# Point mutations in a minibinder against an Hpt domain-containing protein from Flammeovirga

The target is an Hpt domain-containing protein from Flammeovirga, and the binder is a 65-residue minibinder.

Target sequence: MDTLFFKTYSSIPLLKQNVWLKFKTFAREDQLKLLIETFGNDVHDLVDATRQGIAQNSKMKVKRSLHTLKGMAATVGASRLQFIAQKAESLDPQLIRKNHLIEEIEKCGNASVKEMNNS
Starting binder sequence: LEEIERAVRERGGEPVALEYALEYMAETYERPGAVSEDVPPENAPEAARFLYKVLRKVRRRRRAQ

Backbone model:
């Protein structure tokens, strides 16, 4: 991963507000909390699945979990998480490990959830 | 999106407004060849699955209240 990647990645907002606002507009507070909890739990499960795929050196398992993460992130407007999941999903698992991308993906997912709670 | 907002408004901000929105979005992504500026076409199945998961949880919580 190069300097241009991290410059682009850092410039992408955690939440694309026009997407996320759809859920905020229609949700009662308890429903919004349930959505955020579901998203956060699924992010953690997918990060764990990706770690397992890396440990197994399984490109297929890593791609499947990151593809799911990418789609789920896009759905709720987690645009920064979507971006890094997309870039990582096509990489060899050993490159993901070597560049510490799973740690960055996890950090980004946690930040996205925090932003949802503060928005 | 305007259609979702109108439908919810016509129902007077019904307690089930999020359920209507989730179902509408999930059905849209289930259609073959679905196109969205927000969700890439290759991710439509994953988007629909997540939306239906949330919908089921929201319905379950409402019925338990």
């Amino acid at each position: 991963m190069d300097t241009l990647f991290f410059k682009t990645y850092s410039s992408i907002p955690l939440l694309k507000q026009n997407v996320w606002l759809k859920f905020k507009t229609f949700a009662r507070e308890d429903q919004l909390k349930l959505l955020i909890e579901t998203f956060g739990n699924d992010v953690h499960d997918l990060v764990d699945a990706t770690r397992q795929g890396i440990a197994q050196n399984s490109k297929m398992k890593v791609k499947r979990s990151l593809h799911t993460l990418k789609g789920m992130a896009a759905t709720v407007g987690a645009s920064r998480l979507q971006f890094i999941a997309q870039k990582a999903e096509s990489l060899d698992p050993q490159l993901i490990r070597k560049n510490h991308l799973i740690e960055e993906i996890e950090k980004c997912g946690n930040a996205s959830v925090k932003e949802m709670n503060n928005s | 999106l305007e259609e979702i907002e109108r439908a919810v408004r016509e129902r007077g901000g019904e307690p089930v407004a999020l359920e209507y929105a989730l179902e509408y979005m999930a059905e849209t992504y289930e259609r073959p060849g679905a196109v969205s500026e927000d969700v890439p076409p290759e991710n439509a199945p994953e988007a629909a699955r997540f939306l239906y998961k949330v919908l089921r949880k929201v319905r379950r919580r409402r019925r338990a209240q």

Structures and binding changes alike were computed, the latter from how a structure prediction model scored each interface; nothing was measured in the lab.

1. The first mutant carried two mutations in the binder's third helix: E to V at position 42 and E to I at position 46. In the parent sequence, E42 packed against target H67, hydrogen-bonded to it through its backbone, and formed a salt bridge with target K70. E46 hydrogen-bonded to H67 and packed on H67 and T68. Bottom line on the pair: much poorer predicted binding, so the parent sequence stayed as it was. V42 now packed on target A74, while I46 kept H67 and T68 and added G71 and M72. Binder D38 also lost its salt bridge with target K22. The likely reason is charge: valine cannot pair with K70 as glutamate did.

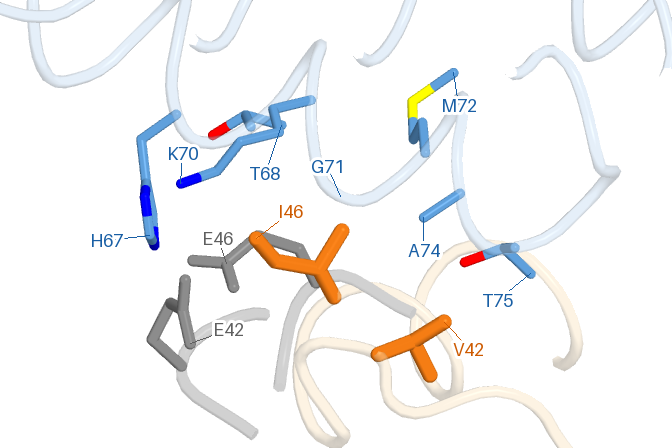
E to V at position 42 and E to I at position 46, near target H67, K70 and A74; the old side chains are gray, the new ones orange and the target's residues blue. Each close-up shows one of several predicted models, with close polar atoms joined by dashes; some don't hold up in repeat predictions, and the text doesn't count them.

2. The second mutant combined L to F at position 18, in helix 2, with R to L at position 61, in helix 3. L18 packed on target F26, A27 and Q31; R61 made only marginal contact with target D30 and L34. For this double variant, the interface with the target was predicted to bind better, and both mutations joined the parent sequence. F18 kept its old contacts and added target F23, and L61 packed on D30 and L34. Larger, greasier surface at both places may explain the gain, but the two effects cannot be separated here.

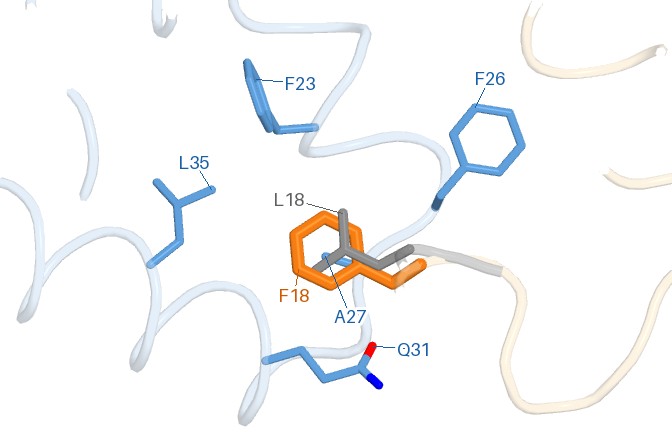
L to F at position 18, with target F23, F26, A27, Q31 and L35.

3. Next came K to F at position 53 and L to I at position 61, both in helix 3. K53 packed on target T38 and formed a salt bridge with target D42; L61 lay on D30 and L34. Record for the pair. Predicted outcome: a large loss of affinity, so neither was kept. The model could not place this mutant confidently, so its new contacts cannot be read. Phenylalanine has no charge to offer D42, which may be part of the problem.

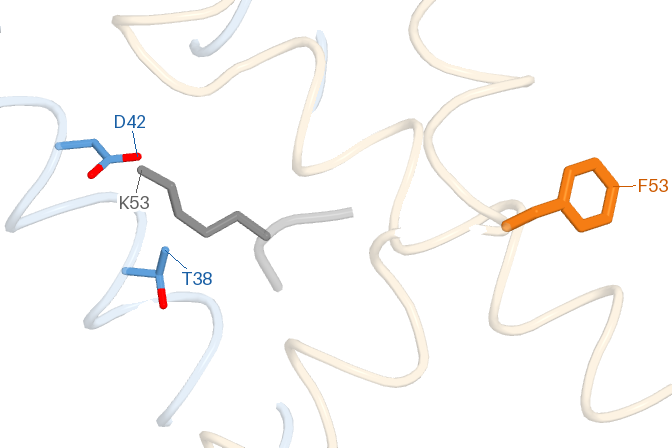
K to F at position 53, laid onto the parent's pose, with target T38 and D42.

4. This mutant carried F to Y at position 18 and A to Y at position 47. F18 packed on target F23, F26, A27 and Q31, and A47, in helix 3, on target T75. It seems that the two tyrosines, when placed together in the parent sequence, were strongly unfavorable to predicted binding, and they were dropped. Both new residues kept the contacts of the old ones, but binder V39 came off target A74 and E46 no longer packed on H67. One inference is that tyrosine was too bulky where alanine had been, though the mutant does not isolate position 47.

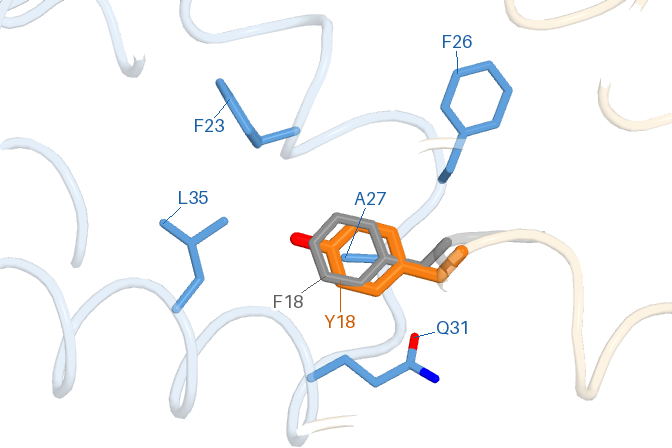
F to Y at position 18, with target F23, F26, A27, Q31 and L35.

5. Here E became R at position 5, in helix 1, and A became L at position 44, in helix 3. E5 packed on target F26, whereas A44 had no lasting contact with the target. The double variant binds the target better, probably, by the model's prediction, and both mutations entered the parent sequence. R5 still packed on F26, and L44 still touched nothing on the target consistently. The contacts therefore do not explain the gain, nor do they show which mutation produced it.

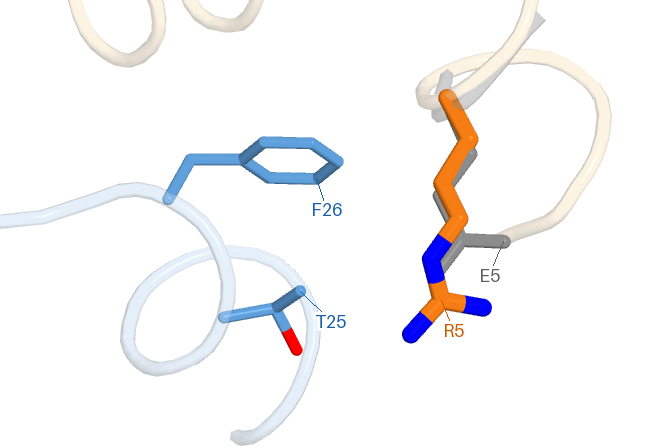
E to R at position 5, with target T25 and F26.

6. Two helix 3 positions changed in this mutant: E to I at position 42 and A to P at position 47. E42 held target H67 and the salt bridge with K70, and A47 packed on target T75. According to the structural model, the pair greatly decreased binding to the target, and the parent sequence was unchanged. I42 made only slight contact with target A74, and P47 packed on G71 instead of T75. Binder E46 also lost its hydrogen bond to H67. Isoleucine leaves K70 without a charged partner, a probable contributor.

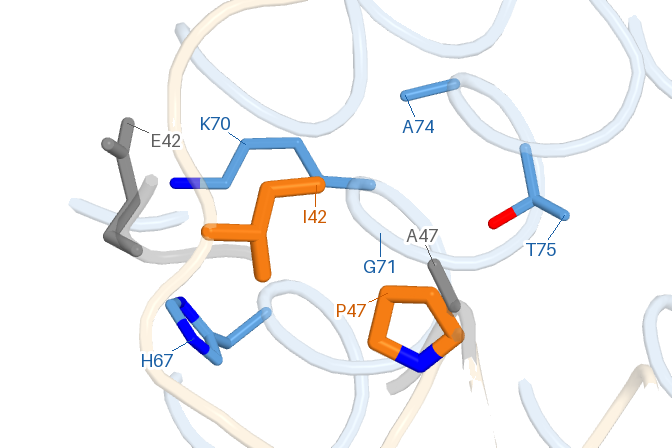
E to I at position 42 and A to P at position 47, near target H67, K70, G71, A74 and T75.

7. The next mutations were E to P at position 46 and K to I at position 53. E46 hydrogen-bonded to target H67 and packed on H67 and T68; K53 packed on target T38 and paired with D42. Bottom line on this mutant: far poorer predicted binding, and nothing was carried forward. No trustworthy placement on the target emerged, so replacement contacts cannot be described. Both changes swapped a charged side chain for one without charge, removing K53's means of pairing with D42, and that may have mattered.

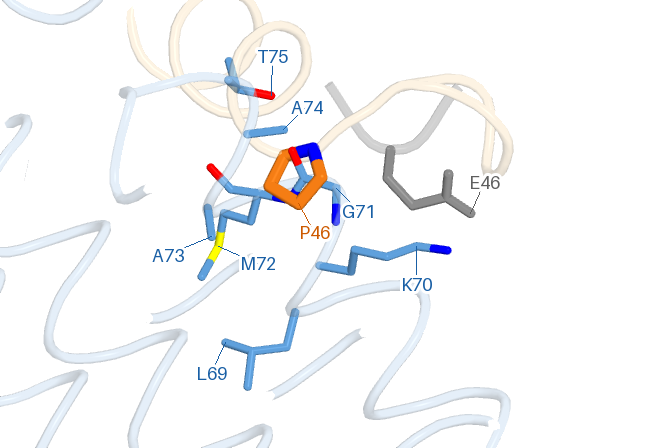
E to P at position 46, laid onto the parent's pose, with target residues 69 to 75, including K70 and T75.

8. This mutant had V to T at position 39, in the loop before helix 3, and N to R at position 43, near that helix's start. V39 packed on target A74, and N43 on target K70 and G71. For the pair, the interface with the target was predicted to bind much worse, and the parent sequence stood. Neither T39 nor R43 settled against the target, and binder E42 lost its contacts with H67. Arginine and K70 are both positively charged, so repulsion is a plausible cause; the weaker grease of threonine may also have counted.

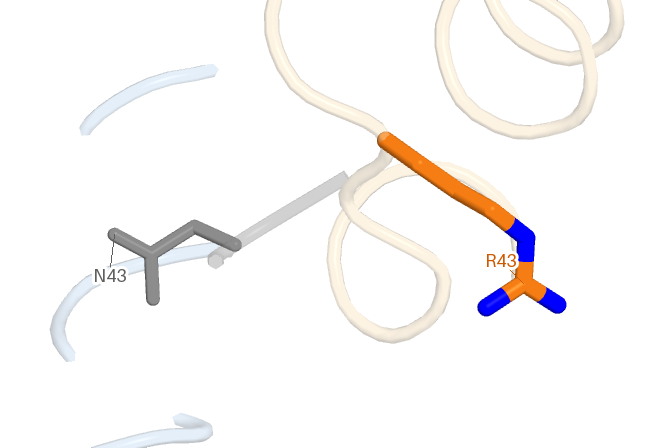
N to R at position 43, with the old binder laid onto the new pose; no target residue is close enough to be drawn.

9. A single mutation came next: E to I at position 42. As before, E42 hydrogen-bonded to target H67 through its backbone, packed on it, and formed a salt bridge with K70. Record for this mutation. Predicted outcome: a large loss of affinity, and it was not kept. I42 only grazed target A74 and Q82. With no second mutation to share the blame, the result points to position 42 itself, and the lost negative charge opposite K70 is the likeliest reason.

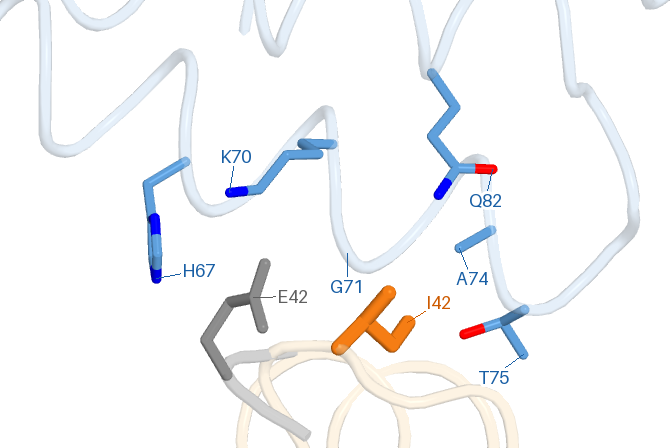
E to I at position 42, with target H67, K70, G71, A74, T75 and Q82.

10. This mutant paired F to L at position 50 with V to F at position 58, both in helix 3. F50 filled a patch made by target T38, F39, M72 and V76, while V58 packed on target Q31. It seems that the pair, when placed in the parent sequence, was strongly unfavorable to predicted binding, and it was set aside. The complex was not modelled with confidence, so the new contacts are unknown. Leucine is smaller than phenylalanine and lacks its ring, so it may have filled the patch poorly, but V58F could equally be responsible.

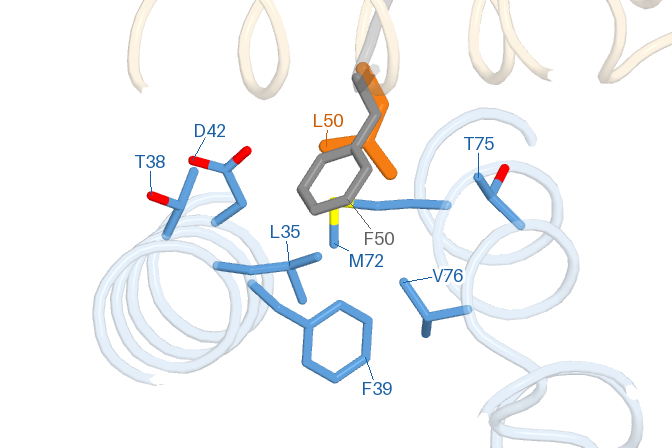
F to L at position 50, laid onto the parent's pose, with target L35, T38, F39, D42, M72, T75 and V76.

11. The mutations here were E to S at position 46 and L to G at position 51. E46 hydrogen-bonded to target H67 and packed on H67 and T68; L51, also in helix 3, packed on target F23 and T75. The double variant binds the target much worse, probably, as the model predicts, and the parent sequence was retained. S46 made only a faint contact with T68, and G51 none that lasted. Glycine has no side chain to cover F23, which likely accounts for some of the loss.

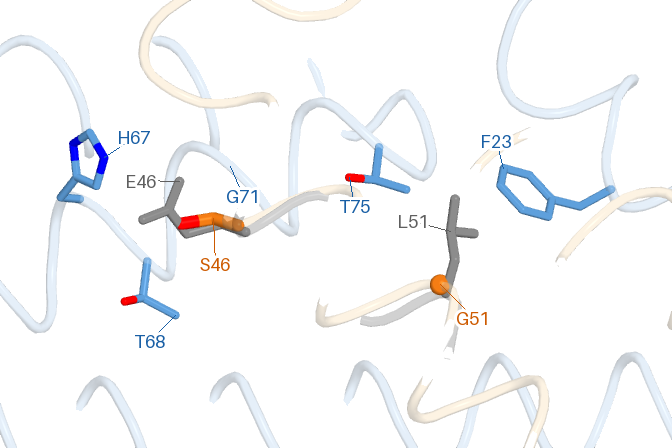
E to S at position 46 and L to G at position 51, near target F23, H67, T68, G71 and T75.

12. Position 18 was then changed alone, from F to D. F18 packed on target F23, F26, A27 and Q31. According to the structural model, this mutation greatly decreased binding to the target, and it was discarded. D18 kept only a backbone-to-backbone hydrogen bond with F26. Farther away, binder K57 came off target T38 and Q65 lost its hydrogen bond to D30. A charged aspartate is a poor match for the aromatic F23 and F26, which probably explains the loss.

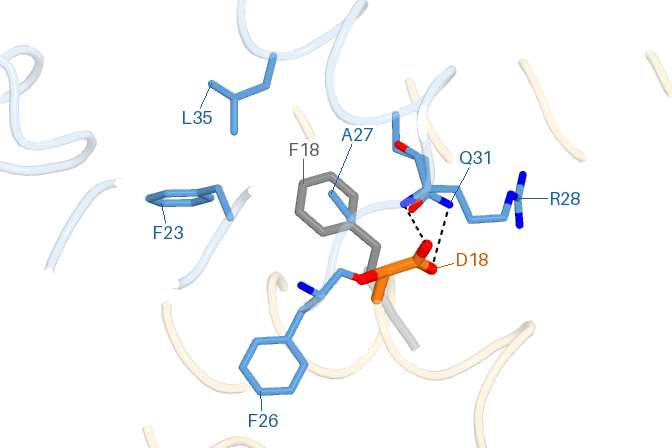
F to D at position 18, with target F23, F26, A27, R28, Q31 and L35.

13. This mutant combined R to N at position 5 with L to Q at position 51. R5 packed on target F26, and L51 on target F23 and T75. Bottom line on the pair: poorer predicted binding, a plain loss, so the parent sequence did not change. N5 still packed on F26, but Q51 kept F23 and lost T75. Binder L1 also came away from target K22. Polar glutamine probably suits F23 less well than leucine, although the change at position 5 may have contributed.

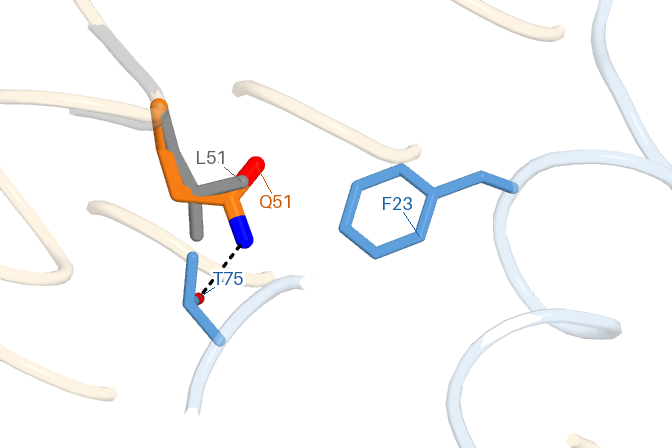
L to Q at position 51, with target F23 and T75.

14. The next mutation was V to K at position 16, in the loop between helices 1 and 2. V16 had no lasting contact with the target. For this variant, the interface with the target was predicted to bind better, and K16 became part of the parent sequence. The new lysine made no steady contact either. Because the mutation stood alone, the predicted gain belongs to it, but the contacts offer no explanation.

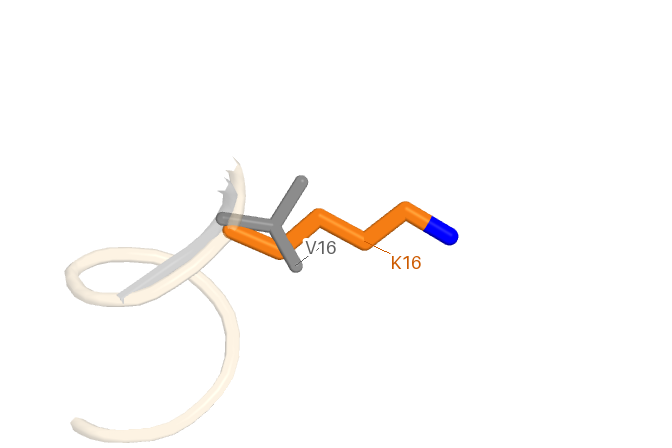
V to K at position 16; no target residue is close enough to be drawn.

15. Here F returned to L at position 18, together with V to I at position 54 in helix 3. F18 packed on target F23, F26, A27 and Q31, and V54 on target L35 and T38. Record for the pair. Predicted outcome: no real change in affinity, and the parent sequence was kept. L18 lost F23 but held the other three residues, and I54 kept both of its contacts. Leucine is still nonpolar, which may be why it was tolerated, though I54 could have masked a small cost.

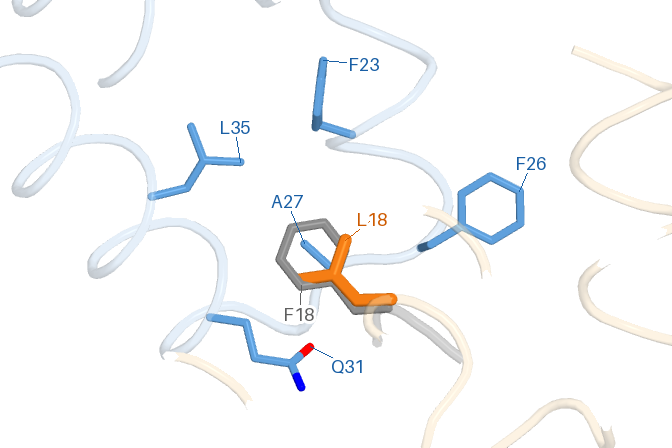
F to L at position 18, with target F23, F26, A27, Q31 and L35.

16. A single mutation followed in helix 2: L to K at binder position 22. L22 packed on target F23. It seems that this mutation, when placed in the parent sequence, was strongly unfavorable to predicted binding, and it was rejected. The new lysine had no steady contact with the target, and the whole binder shifted its pose. Binder L1 lost target L21, K22 and T25, while binder Y29 moved onto F26. A charged side chain facing aromatic F23 is the probable source of the trouble.

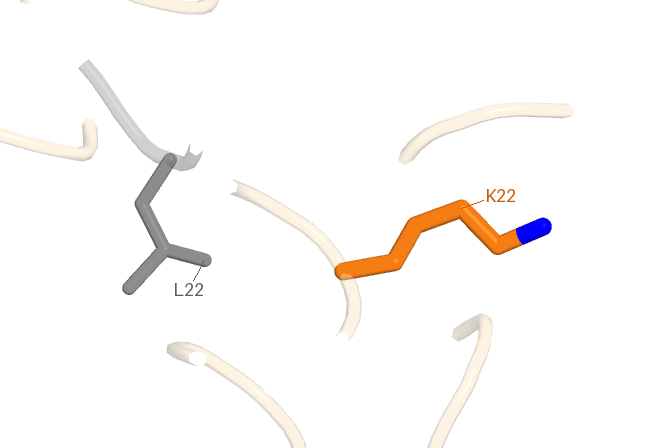
L to K at binder position 22, with the old binder laid onto the new pose; no target residue is close enough to be drawn.

17. This mutant changed F to N at position 18 and E to N at position 46. F18 packed on target F23, F26, A27 and Q31; E46 hydrogen-bonded to target H67 and packed on H67 and T68. The double variant binds the target much worse, probably, in the model's estimate, and neither mutation was kept. N18 lost F23 but gained a backbone-to-backbone hydrogen bond with F26, and N46 kept only T68. Polar asparagine likely covers the aromatic patch less well than phenylalanine, but the share due to position 46 is unknown.

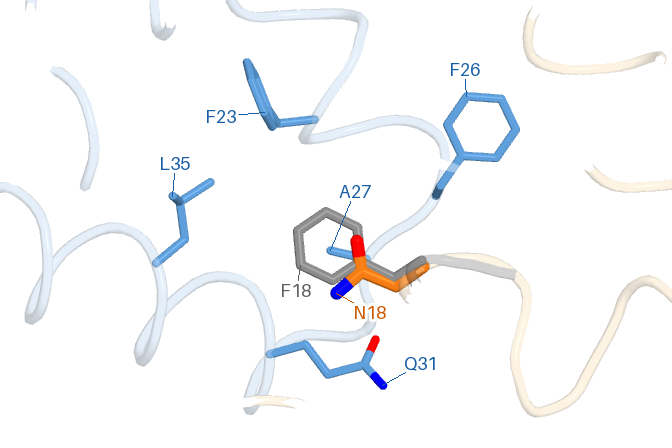
F to N at position 18, with target F23, F26, A27, Q31 and L35.

18. The next pair was P to D at position 40, in the loop before helix 3, and E to D at position 42. P40 made slight contact with target A74 and Q82, while E42 held H67 and the salt bridge with K70. According to the structural model, the pair left binding to the target essentially unaffected, and the parent sequence stayed. D40 just reached target Q86. D42 reproduced every contact of E42, although binder E46 lost its hydrogen bond to H67. Aspartate keeps the negative charge, which fits the result.

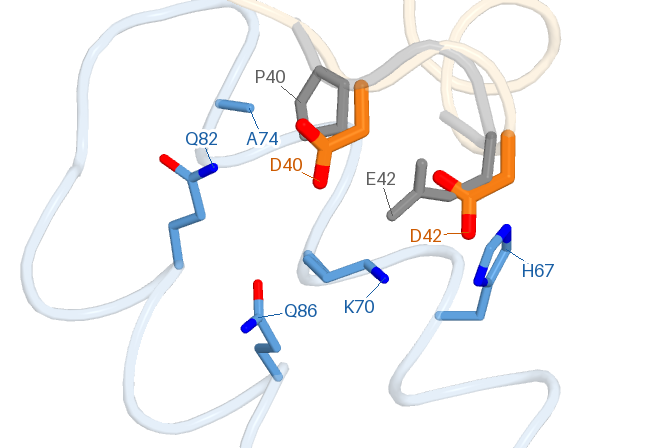
P to D at position 40 and E to D at position 42, near target H67, K70, A74, Q82 and Q86.

19. The last mutant carried V to L at position 39 and F to I at position 50. V39 packed on target A74, and F50 on target L35, T38, F39, M72 and V76. Bottom line on the pair: far poorer predicted binding, so both were left out. The model gave no reliable placement, and the new contacts cannot be judged. Isoleucine, like leucine before it, lacks the aromatic ring of F50, a possible reason, but V39L was never tested separately.

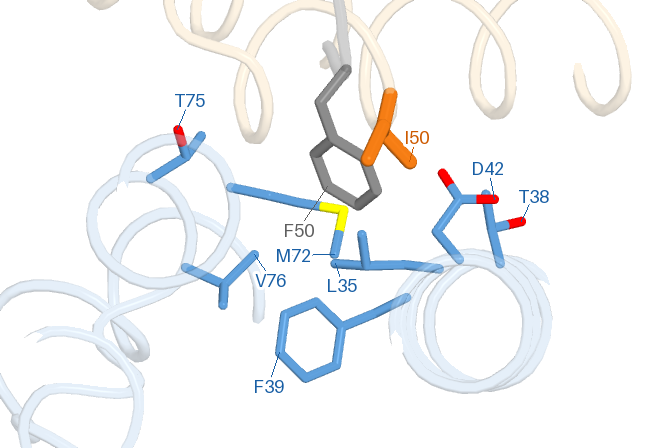
F to I at position 50, laid onto the parent's pose, with target L35, T38, F39, D42, M72, T75 and V76.

The best design overall was therefore the mutant from paragraph 14. It carries L18F, R61L, E5R, A44L and V16K, and its predicted binding is far better than that of the starting design.

Final binder sequence: LEEIRRAVRERGGEPKAFEYALEYMAETYERPGAVSEDVPPENLPEAARFLYKVLRKVRRLRRAQ

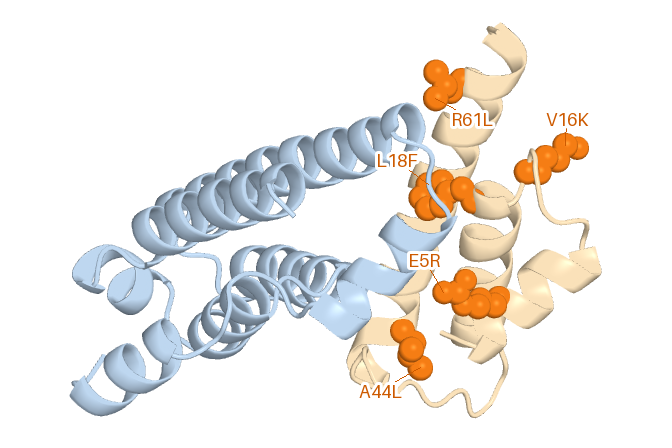
The whole final complex, with the target pale blue, the binder pale orange and the side chains that differ from the start shown as orange spheres.

**What this target wants from a binder**

The predictions favor a binder with a greasy face flanked by well-placed charges. Position 42 needs an acid: isoleucine alone was costly, while aspartate, tested with P40D, was tolerated, consistent with pairing to target K70. Around target F23 and F26, binder positions 18 and 22 should stay nonpolar. Aspartate at 18 and lysine at 22 each did great harm alone; phenylalanine or leucine both appear workable at 18.

Other lessons are less certain, because the mutations came in pairs. Phenylalanine at 50, leucine at 51 and lysine at 53, which pairs with target D42, look worth keeping, since every mutant that changed them was predicted to bind worse. The same holds for E46, V39, N43 and the small A47, though no mutant tested any of them alone. Leucine at 61 arrived with a gain it shared with F18. Finally, K16 helped without touching the target, as did the pair R5 and L44 without adding a contact, so a contact list does not capture everything the model rewards.